A minibinder against a DUF1652 domain protein

The site in question mixes oily side chains with charged residues and stretches of polar backbone. That poses a chemical problem: covering nonpolar surface pays, but any polar group stripped of its water needs a new partner. The target was a DUF1652 domain-containing protein from a Pseudomonadota bacterium, and the binder was a helical protein of 69 residues. Every structure and outcome here was computed, with nothing measured in a lab.

The target sequence: MSQDAHVVRKEMGYTHKEFIRLLPRAVDGADMAVTGNRFEVADGERSLCIELGEEGERRIASFRLPMTPVSLTFTGYDKAGIEAVLDRFWRTYQKGGG

The starting binder: SAELRRKFFAILAMSPKDLREFVEYFVASGRLRLLKRFVQEQGRGNLKTDLDRRRYRRVMAAIDAALRQ

A model of the two together, with the target as the first chain:
């Protein structure tokens, strides 16, 4: 029951490099265990796994612009906890780097 | 650099449809202010014709409109 994972998926307009650069802010400086394109954040009995899919592209006029699939897997979180994490996460990436 | 100027003029020459999609991409990625800065910086030294200046104003208007949303 409480072991069920909740998965959020979104295609994001970032390279892997730029996504990763902003990730520490998106997770509020939490320590991350990194394996390739997989980032794990433990928070007591809760965990968040962030996984980057293959970097794709979108073509607009003569420009080729990155699109990266991103999966967030929440284990042990309740609804309010998920909403709090996602709020910080999307605010970080919607405001971008600067 | 010559590559940055080429990209700048490619932006200026975009169709209305491509420009809308381009600006929307930078809105969604949170990089619209970086795009604005690039366009302004290139515009300071590269606007030689009335057509260039008209295209520049159109692009800046689209960016500024998106920033107000």
């Amino acid at each position: 029951m409480s072991q069920d994972a909740h998965v959020v998926r979104k295609e994001m307009g970032y390279t892997h490099k730029e996504f990763i650069r902003l990730l520490p802010r998106a997770v509020d400086g939490a320590d991350m265990a990194v394996t390739g394109n997989r980032f794990e954040v433990a928070d007591g009995e809760r965990s968040l796994c962030i996984e980057l899919g293959e970097e794709g592209e979108r073509r607009i006029a003569s420009f080729r612009l990155p699109m990266t699939p991103v999966s967030l897997t929440f284990t042990g979180y309740d609804k309010a906890g998920i909403e709090a994490v996602l709020d910080r996460f999307w605010r970080t990436y919607q405001k971008g780097g600067g | 650099s010559a590559e940055l100027r080429r990209k700048f003029f490619a932006i200026l020459a975009m169709s209305p449809k491509d420009l809308r999609e381009f600006v929307e991409y930078f809105v969604a990625s949170g990089r619209l202010r970086l795009l604005k800065r690039f366009v302004q910086e290139q515009g300071r030294g590269n606007l030689k014709t009335d057509l260039d200046r008209r295209r520049y104003r159109r692009v800046m208007a689209a960016i500024d409109a998106a920033l107000r949303q």

Each mutant was made from the best binder so far, which I will call the template, and compared with it. Edited residues are always the binder's.

We begin in the first helix, with Ile11 to Val, predicted to be an affinity-neutral change. Both side chains rested against the target's Phe63, so the extra carbon of isoleucine seemed dispensable. The template stayed as it was.

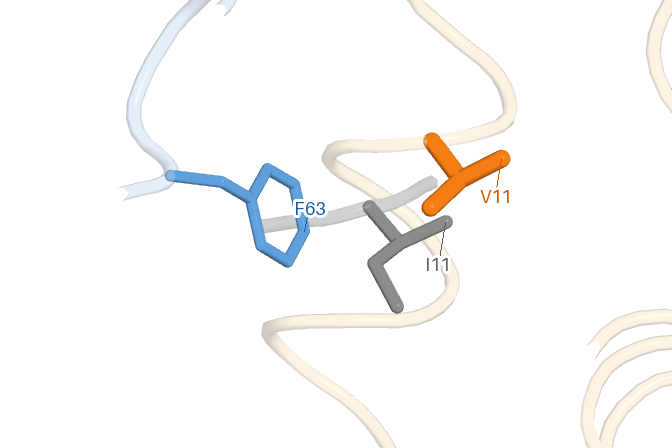
Ile11 to Val beside target Phe63, with the old side chain gray, the new one orange and target residues blue. Only one of the repeated predictions is pictured each time, with dashes for its possible hydrogen bonds; a bond that most other predictions lack is treated as absent in the text.

With Phe22 to Tyr, in the second helix, the modelled binder appeared to hold on about as tightly. Either ring lay against the target's Ile60, Phe63 and Leu65, although the pose shifted and binder Leu34 left target Gly98. This oily patch apparently tolerated a hydroxyl without rewarding it.

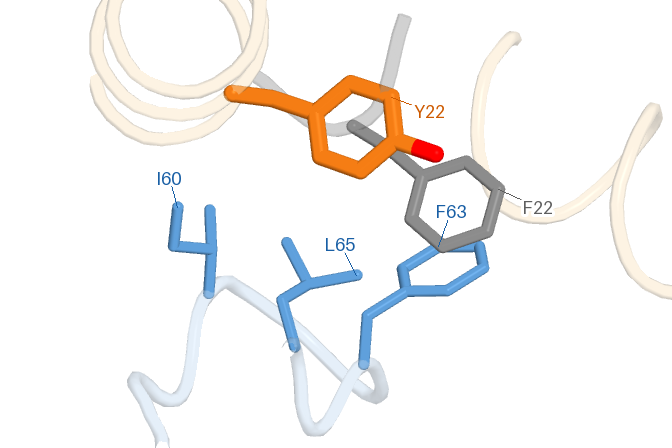
Phe22 to Tyr among target Ile60, Phe63 and Leu65.

Gln40 to Glu, in the third helix, was computed to be neutral for binding. Neither residue made lasting contact with the target, so the new charge presumably had little to act on.

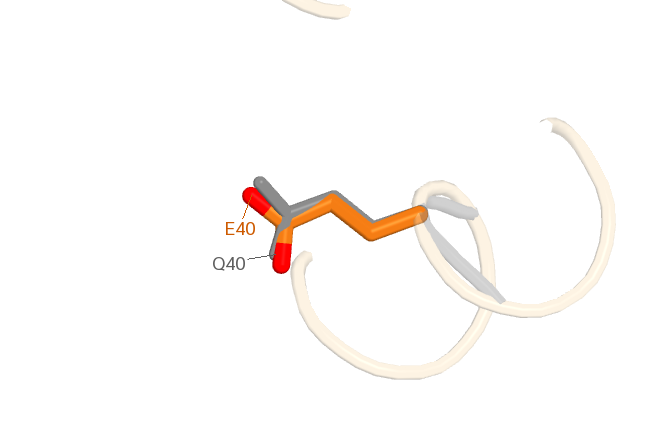
Gln40 to Glu, with the old binder laid onto the new pose and no target residue near enough to draw.

For Tyr25 to Ala with Val27 to Ile, both in the second helix, the prediction suggested poorer binding. Tyr25 had hydrogen-bonded to the backbone of target Gly13 and Pro66 and pressed against both, along with Leu65 and Met67. Val27 had only grazed target Gln94. The mutant could not be placed reliably. Losing the tyrosine was the likelier cause, though the edits were not separated.

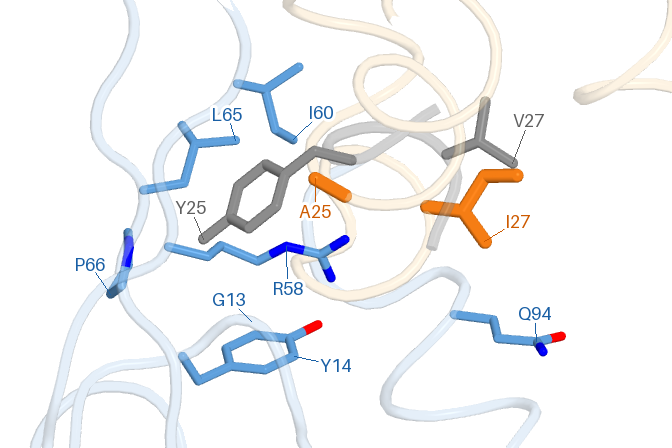
Tyr25 to Ala and Val27 to Ile near target Gly13, Leu65, Pro66 and Gln94.

Next came Lys7 to Glu in the first helix and Leu34 to Gly in the third. Predicted binding was essentially unaffected. Position 7 still leaned on target Phe63 despite the reversed charge, perhaps through its carbon stem. Glycine gave up leucine's contact with target Gly98 and merely brushed Gly97, while binder Phe26 settled against target Leu65.

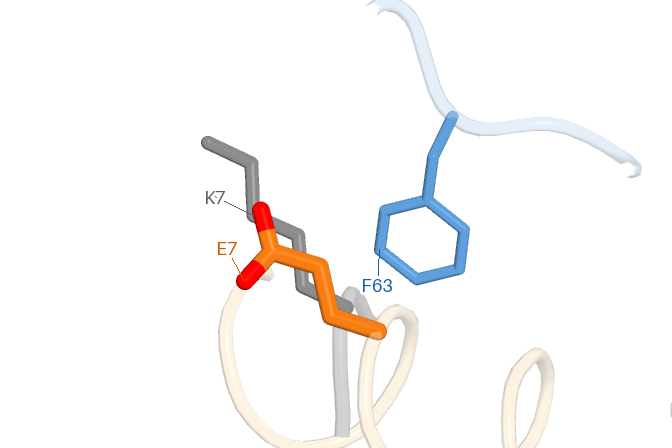
Lys7 to Glu beside target Phe63.

For Phe26 to Tyr, in the second helix, the computed call was neutral. Both rings only skimmed the target's Leu65, which suggested a position at the rim of the interface.

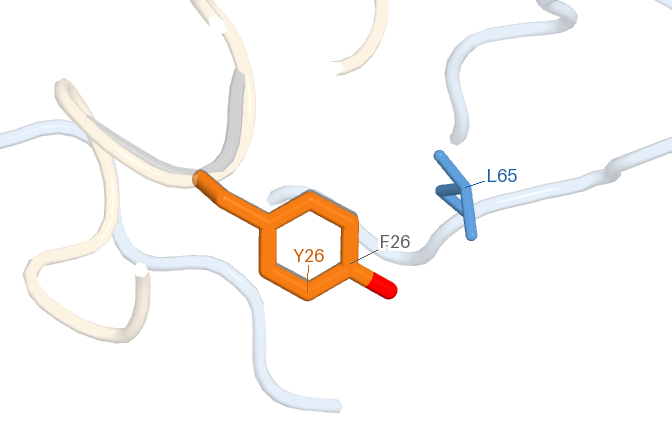
Phe26 to Tyr near target Leu65, with the old binder laid onto the new pose.

Lys7 to Ile with Phe26 to Thr was also predicted to be affinity-neutral. Isoleucine kept the contact with target Phe63, while the small threonine lost touch with the target. Binder Tyr25 picked up target Ile60, and binder Leu34 let go of Gly98. Neither edited position seemed demanding.

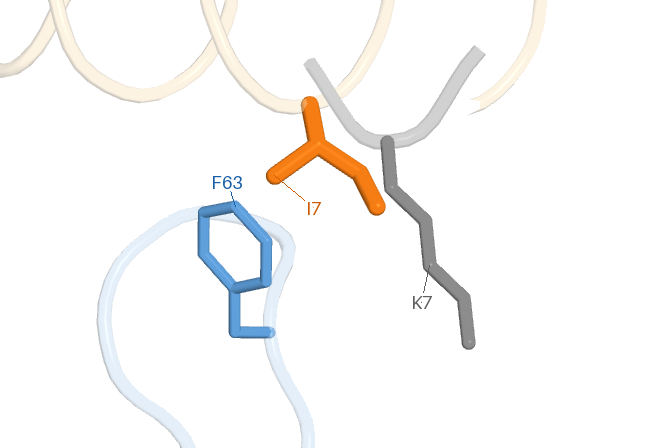
Lys7 to Ile beside target Phe63.

With Asp18 to Glu, in the second helix, the binder was expected to bind about as tightly. The longer acid kept the same charge and still sat against target Ala61. Binder Leu34 again lost target Gly98, at no evident cost.

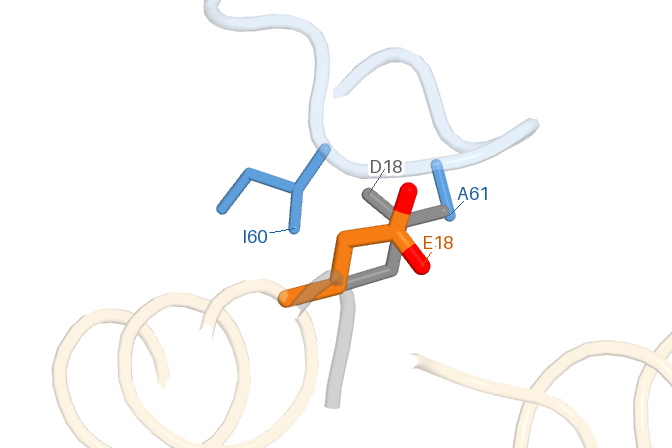
Asp18 to Glu beside target Ile60 and Ala61.

Asp18 to Glu combined with Tyr25 to Arg was predicted to be strongly detrimental. No dependable pose emerged to replace the old contacts. Since Glu18 alone had been harmless, suspicion fell on the arginine, a flexible cation probably ill suited to the ring's place against target Leu65 and Pro66. The starting binder remained the template.

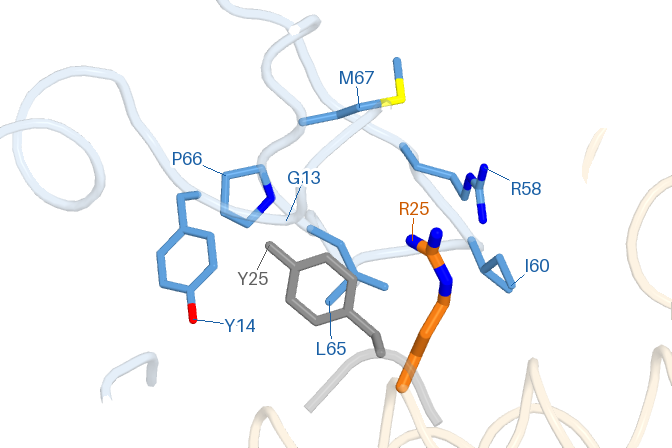
Tyr25 to Arg near target Gly13, Leu65, Pro66 and Met67.

For Val27 to Arg, the calculation suggested better binding. Arginine, like valine, made only glancing contact with target Gln94, though binder Phe26 now rested on target Leu65. That contact had also appeared in a neutral mutant, so the contacts did not really explain the gain. Arginine may simply suit a helix better than the branched valine. This mutant became the template.

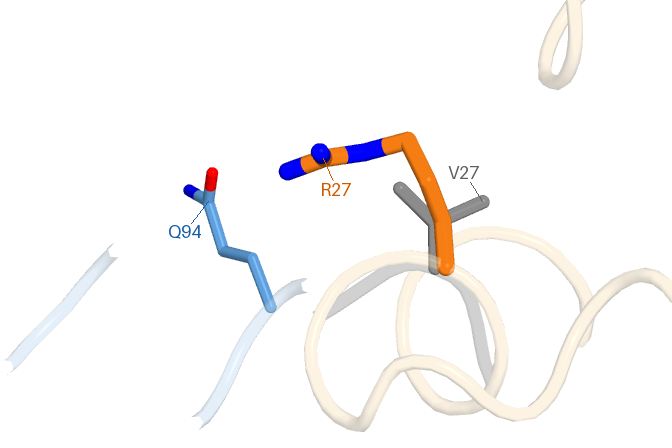
Val27 to Arg beside target Gln94.

Then came Ala10 to Lys, in the first helix, with Met14 to Trp, in the following loop. Predicted binding was greatly diminished. Both original residues had touched target Phe63, with methionine also reaching Ala61, and the mutant had no trustworthy pose. Either larger side chain might have crowded that ring.

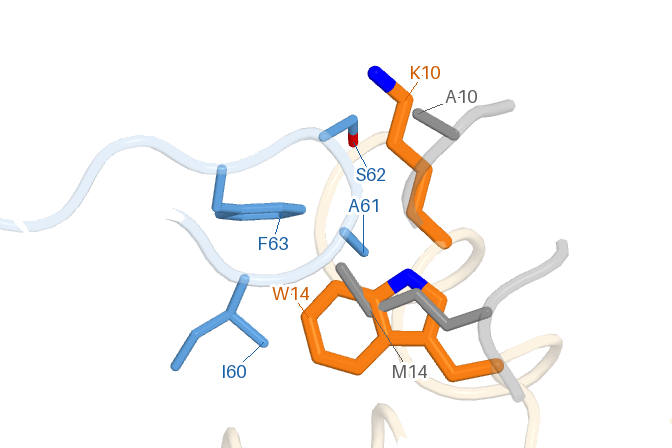
Ala10 to Lys and Met14 to Trp near target Ala61, Ser62 and Phe63.

For Glu21 to Gln with Tyr25 to His, both in the second helix, the computed call was strongly unfavorable. Glutamine stayed against target Ile60 but could not keep the salt bridge that Glu21 made to target Arg58 in this template. Histidine touched the target's Ile60, Leu65 and Met67, but lost Gly13 and Pro66, including the hydrogen bond to the Pro66 backbone. Either loss could have contributed.

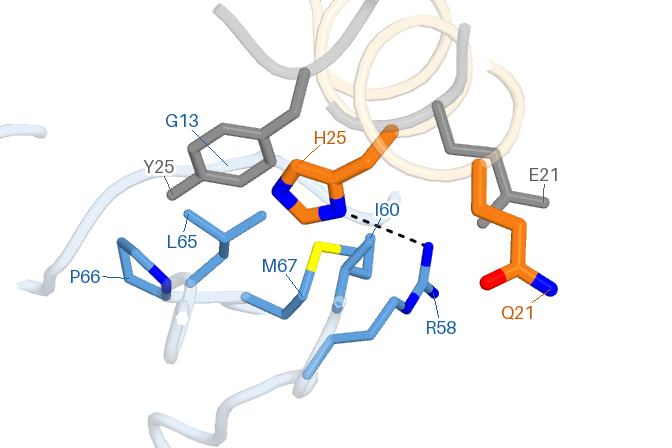
Glu21 to Gln and Tyr25 to His among target Arg58, Ile60, Leu65 and Pro66.

Ala10 to Phe with Tyr25 to Val was predicted to be a sharply affinity-reducing change. The complex could not be modelled with confidence. Phenylalanine added bulk where alanine had met target Phe63, and valine had neither the reach nor the hydroxyl to bond with target Pro66, so both edits were suspects.

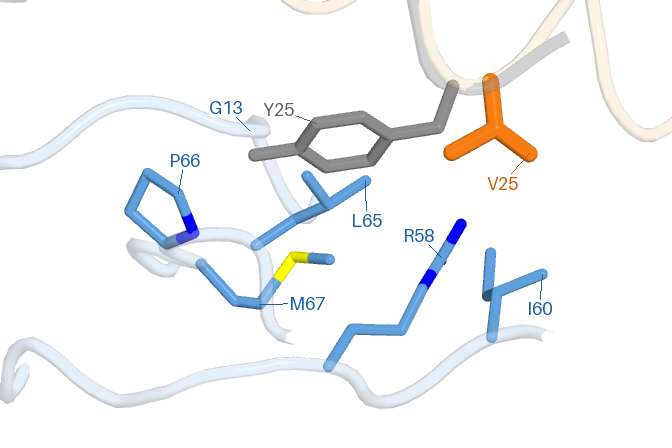
Tyr25 to Val near target Gly13, Leu65 and Pro66.

With Tyr25 to Met and Ala28 to Tyr, both in the second helix, the modelled binder appeared to bind less tightly. Methionine lay against the target's Arg58, Ile60 and Leu65, without the bond to Pro66. Where alanine had brushed target Tyr93 and Gln94, the new tyrosine met target Lys10, Trp90 and Gln94, bonding to Gln94 and, backbone to backbone, to Gly13. The pose shifted, adding contacts at binder Arg27 and Gly30 but pulling binder Ala10 and Met14 off target Phe63, and binder Asp18 off Ala61. The new contacts apparently did not repay the old.

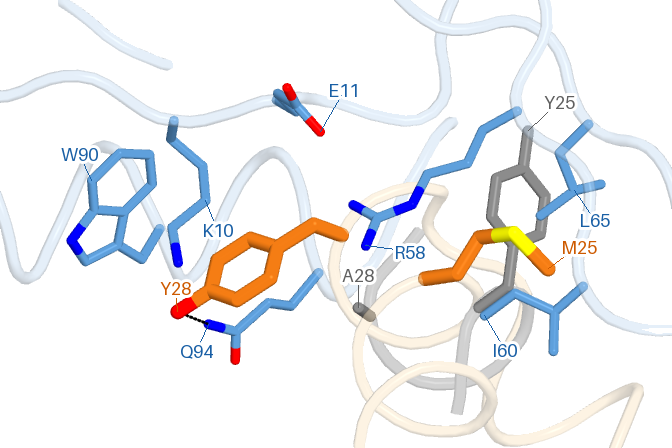
Tyr25 to Met and Ala28 to Tyr among target Lys10, Ile60, Leu65, Trp90 and Gln94.

Met14 to Leu, with Leu51 to Glu in the fourth helix, was computed to be detrimental. Leucine kept target Phe63 but no longer reached Ala61, while binder Asp18 gained target Ile60. Position 51 stayed clear of the target throughout. Methionine's reach may have mattered, though an effect of Glu51 on the binder's fold could not be excluded.

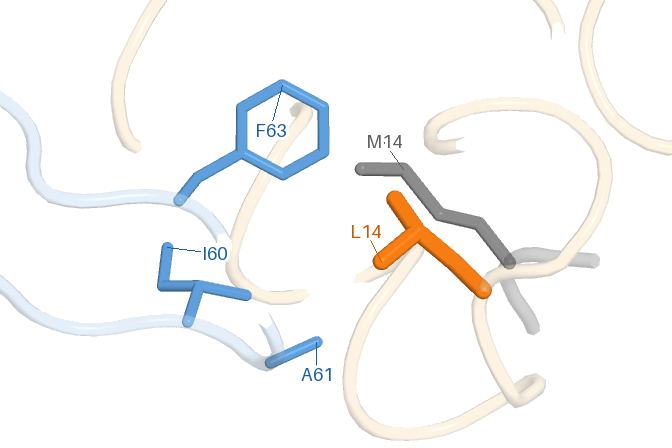
Met14 to Leu near target Ile60, Ala61 and Phe63.

For Phe22 to Tyr with Tyr25 to Glu, the prediction suggested far poorer binding. The mutant found no convincing pose. Tyr22 had been tolerated on the earlier template, which pointed to Glu25. A carboxylate is costly to bury beside nonpolar residues, and it cannot donate a hydrogen bond to the carbonyl of target Pro66.

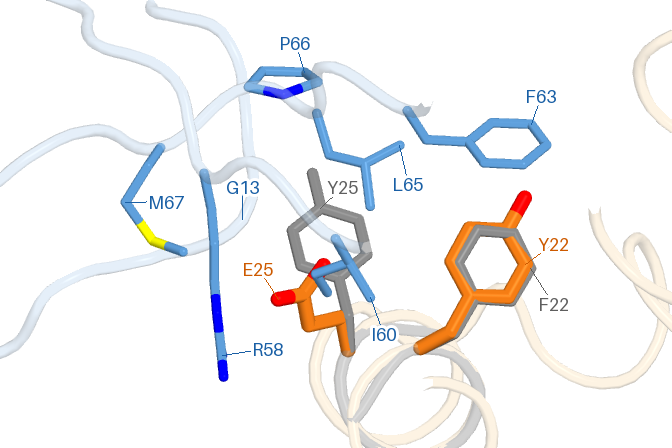
Phe22 to Tyr and Tyr25 to Glu near target Ile60, Phe63, Leu65 and Pro66, with the mutant laid onto the earlier pose.

Next were Leu4 to Met, in the first helix, and Ser29 to Ala, in the second. Predicted binding was diminished. Position 4 had no stable contact before or after. Alanine kept the backbone hydrogen bond to target Tyr14 but lost serine's packing against it, making that the more plausible cause, though it was not tested alone.

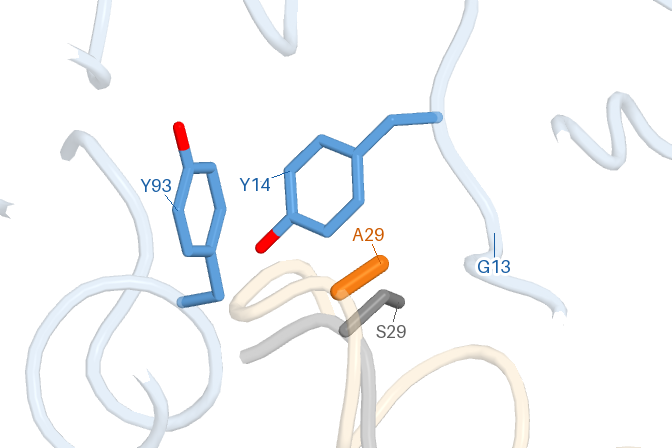
Ser29 to Ala near target Gly13, Tyr14 and Tyr93.

For Ala28 to Gly with Arg31 to Lys, the latter in the third helix, the computed call was favorable. Glycine lightly touched target Tyr14 as well as Tyr93 and Gln94. Lysine preserved the salt bridge to target Glu18 while giving up arginine's packing against Tyr14 and Glu18, and binder Tyr25 lost target Met67. Trimming these side chains may have eased the fit, but the contacts offered no clear explanation, and neither edit could be credited alone. Both entered the template.

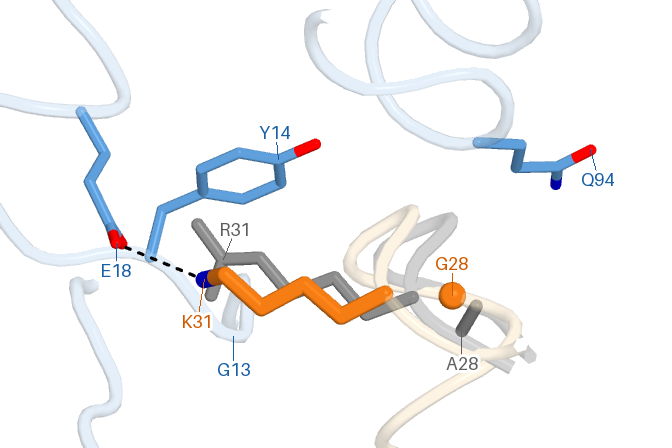
Ala28 to Gly and Arg31 to Lys near target Tyr14, Glu18 and Gln94.

Tyr25 to Phe was predicted to be a strongly affinity-reducing change. The ring still lay against target Gly13, Leu65 and Pro66, and even added Ile60 and Met67. But without its hydroxyl it lost the hydrogen bond to the Pro66 backbone. This single edit suggested that packing could not substitute for that bond, in keeping with every other replacement at this position. The template was retained.

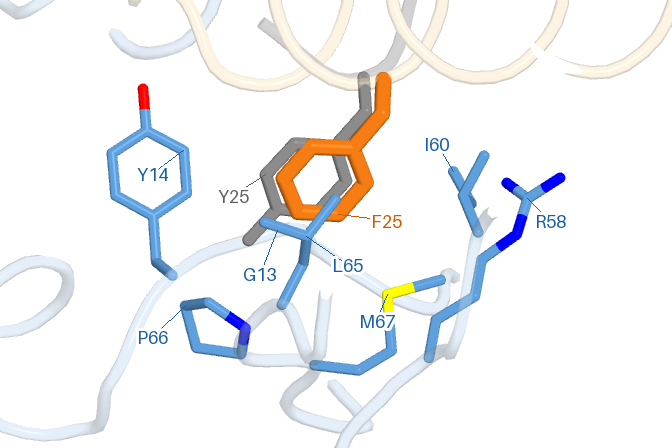
Tyr25 to Phe among target Gly13, Ile60, Leu65, Pro66 and Met67.

The best design thus carried Val27 to Arg, Ala28 to Gly and Arg31 to Lys. It had a confidently modelled interface and was predicted to bind far better than the start.

Its sequence: SAELRRKFFAILAMSPKDLREFVEYFRGSGKLRLLKRFVQEQGRGNLKTDLDRRRYRRVMAAIDAALRQ

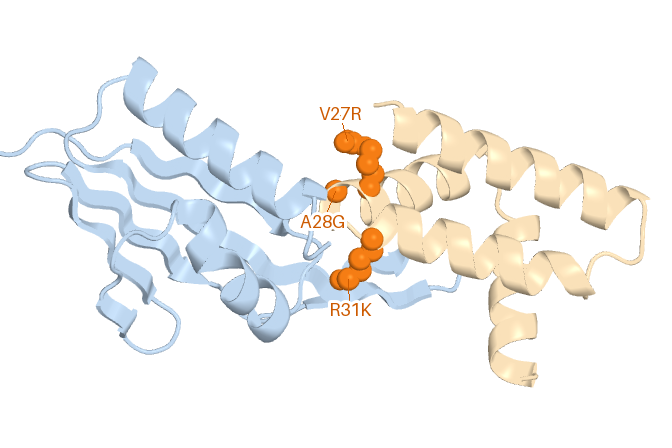
The final complex, with the target pale blue, the binder pale orange and the side chains that differ from the start as orange spheres.

So what did this target want? Above all, the predictions favored tyrosine at binder position 25, with its ring against target Gly13, Leu65 and Pro66 and its hydroxyl bonded to the backbone. They favored an aromatic ring at 22 and modest nonpolar side chains at 10 and 11 around target Phe63, with methionine at 14 also reaching Ala61. The best model paired an acid at binder 21 with target Arg58, a base at 31 with target Glu18, and serine at 29 with target Tyr14. Arginine was preferred to valine at 27, as was glycine at 28 in company with lysine at 31. Binder positions 7, 18, 26, 34 and 40 tolerated the substitutions tried. The predictions argued against any replacement of Tyr25 and, on the weaker evidence of paired edits, against bulk at 10, 14 or 28 and against losing Glu21 or Ser29.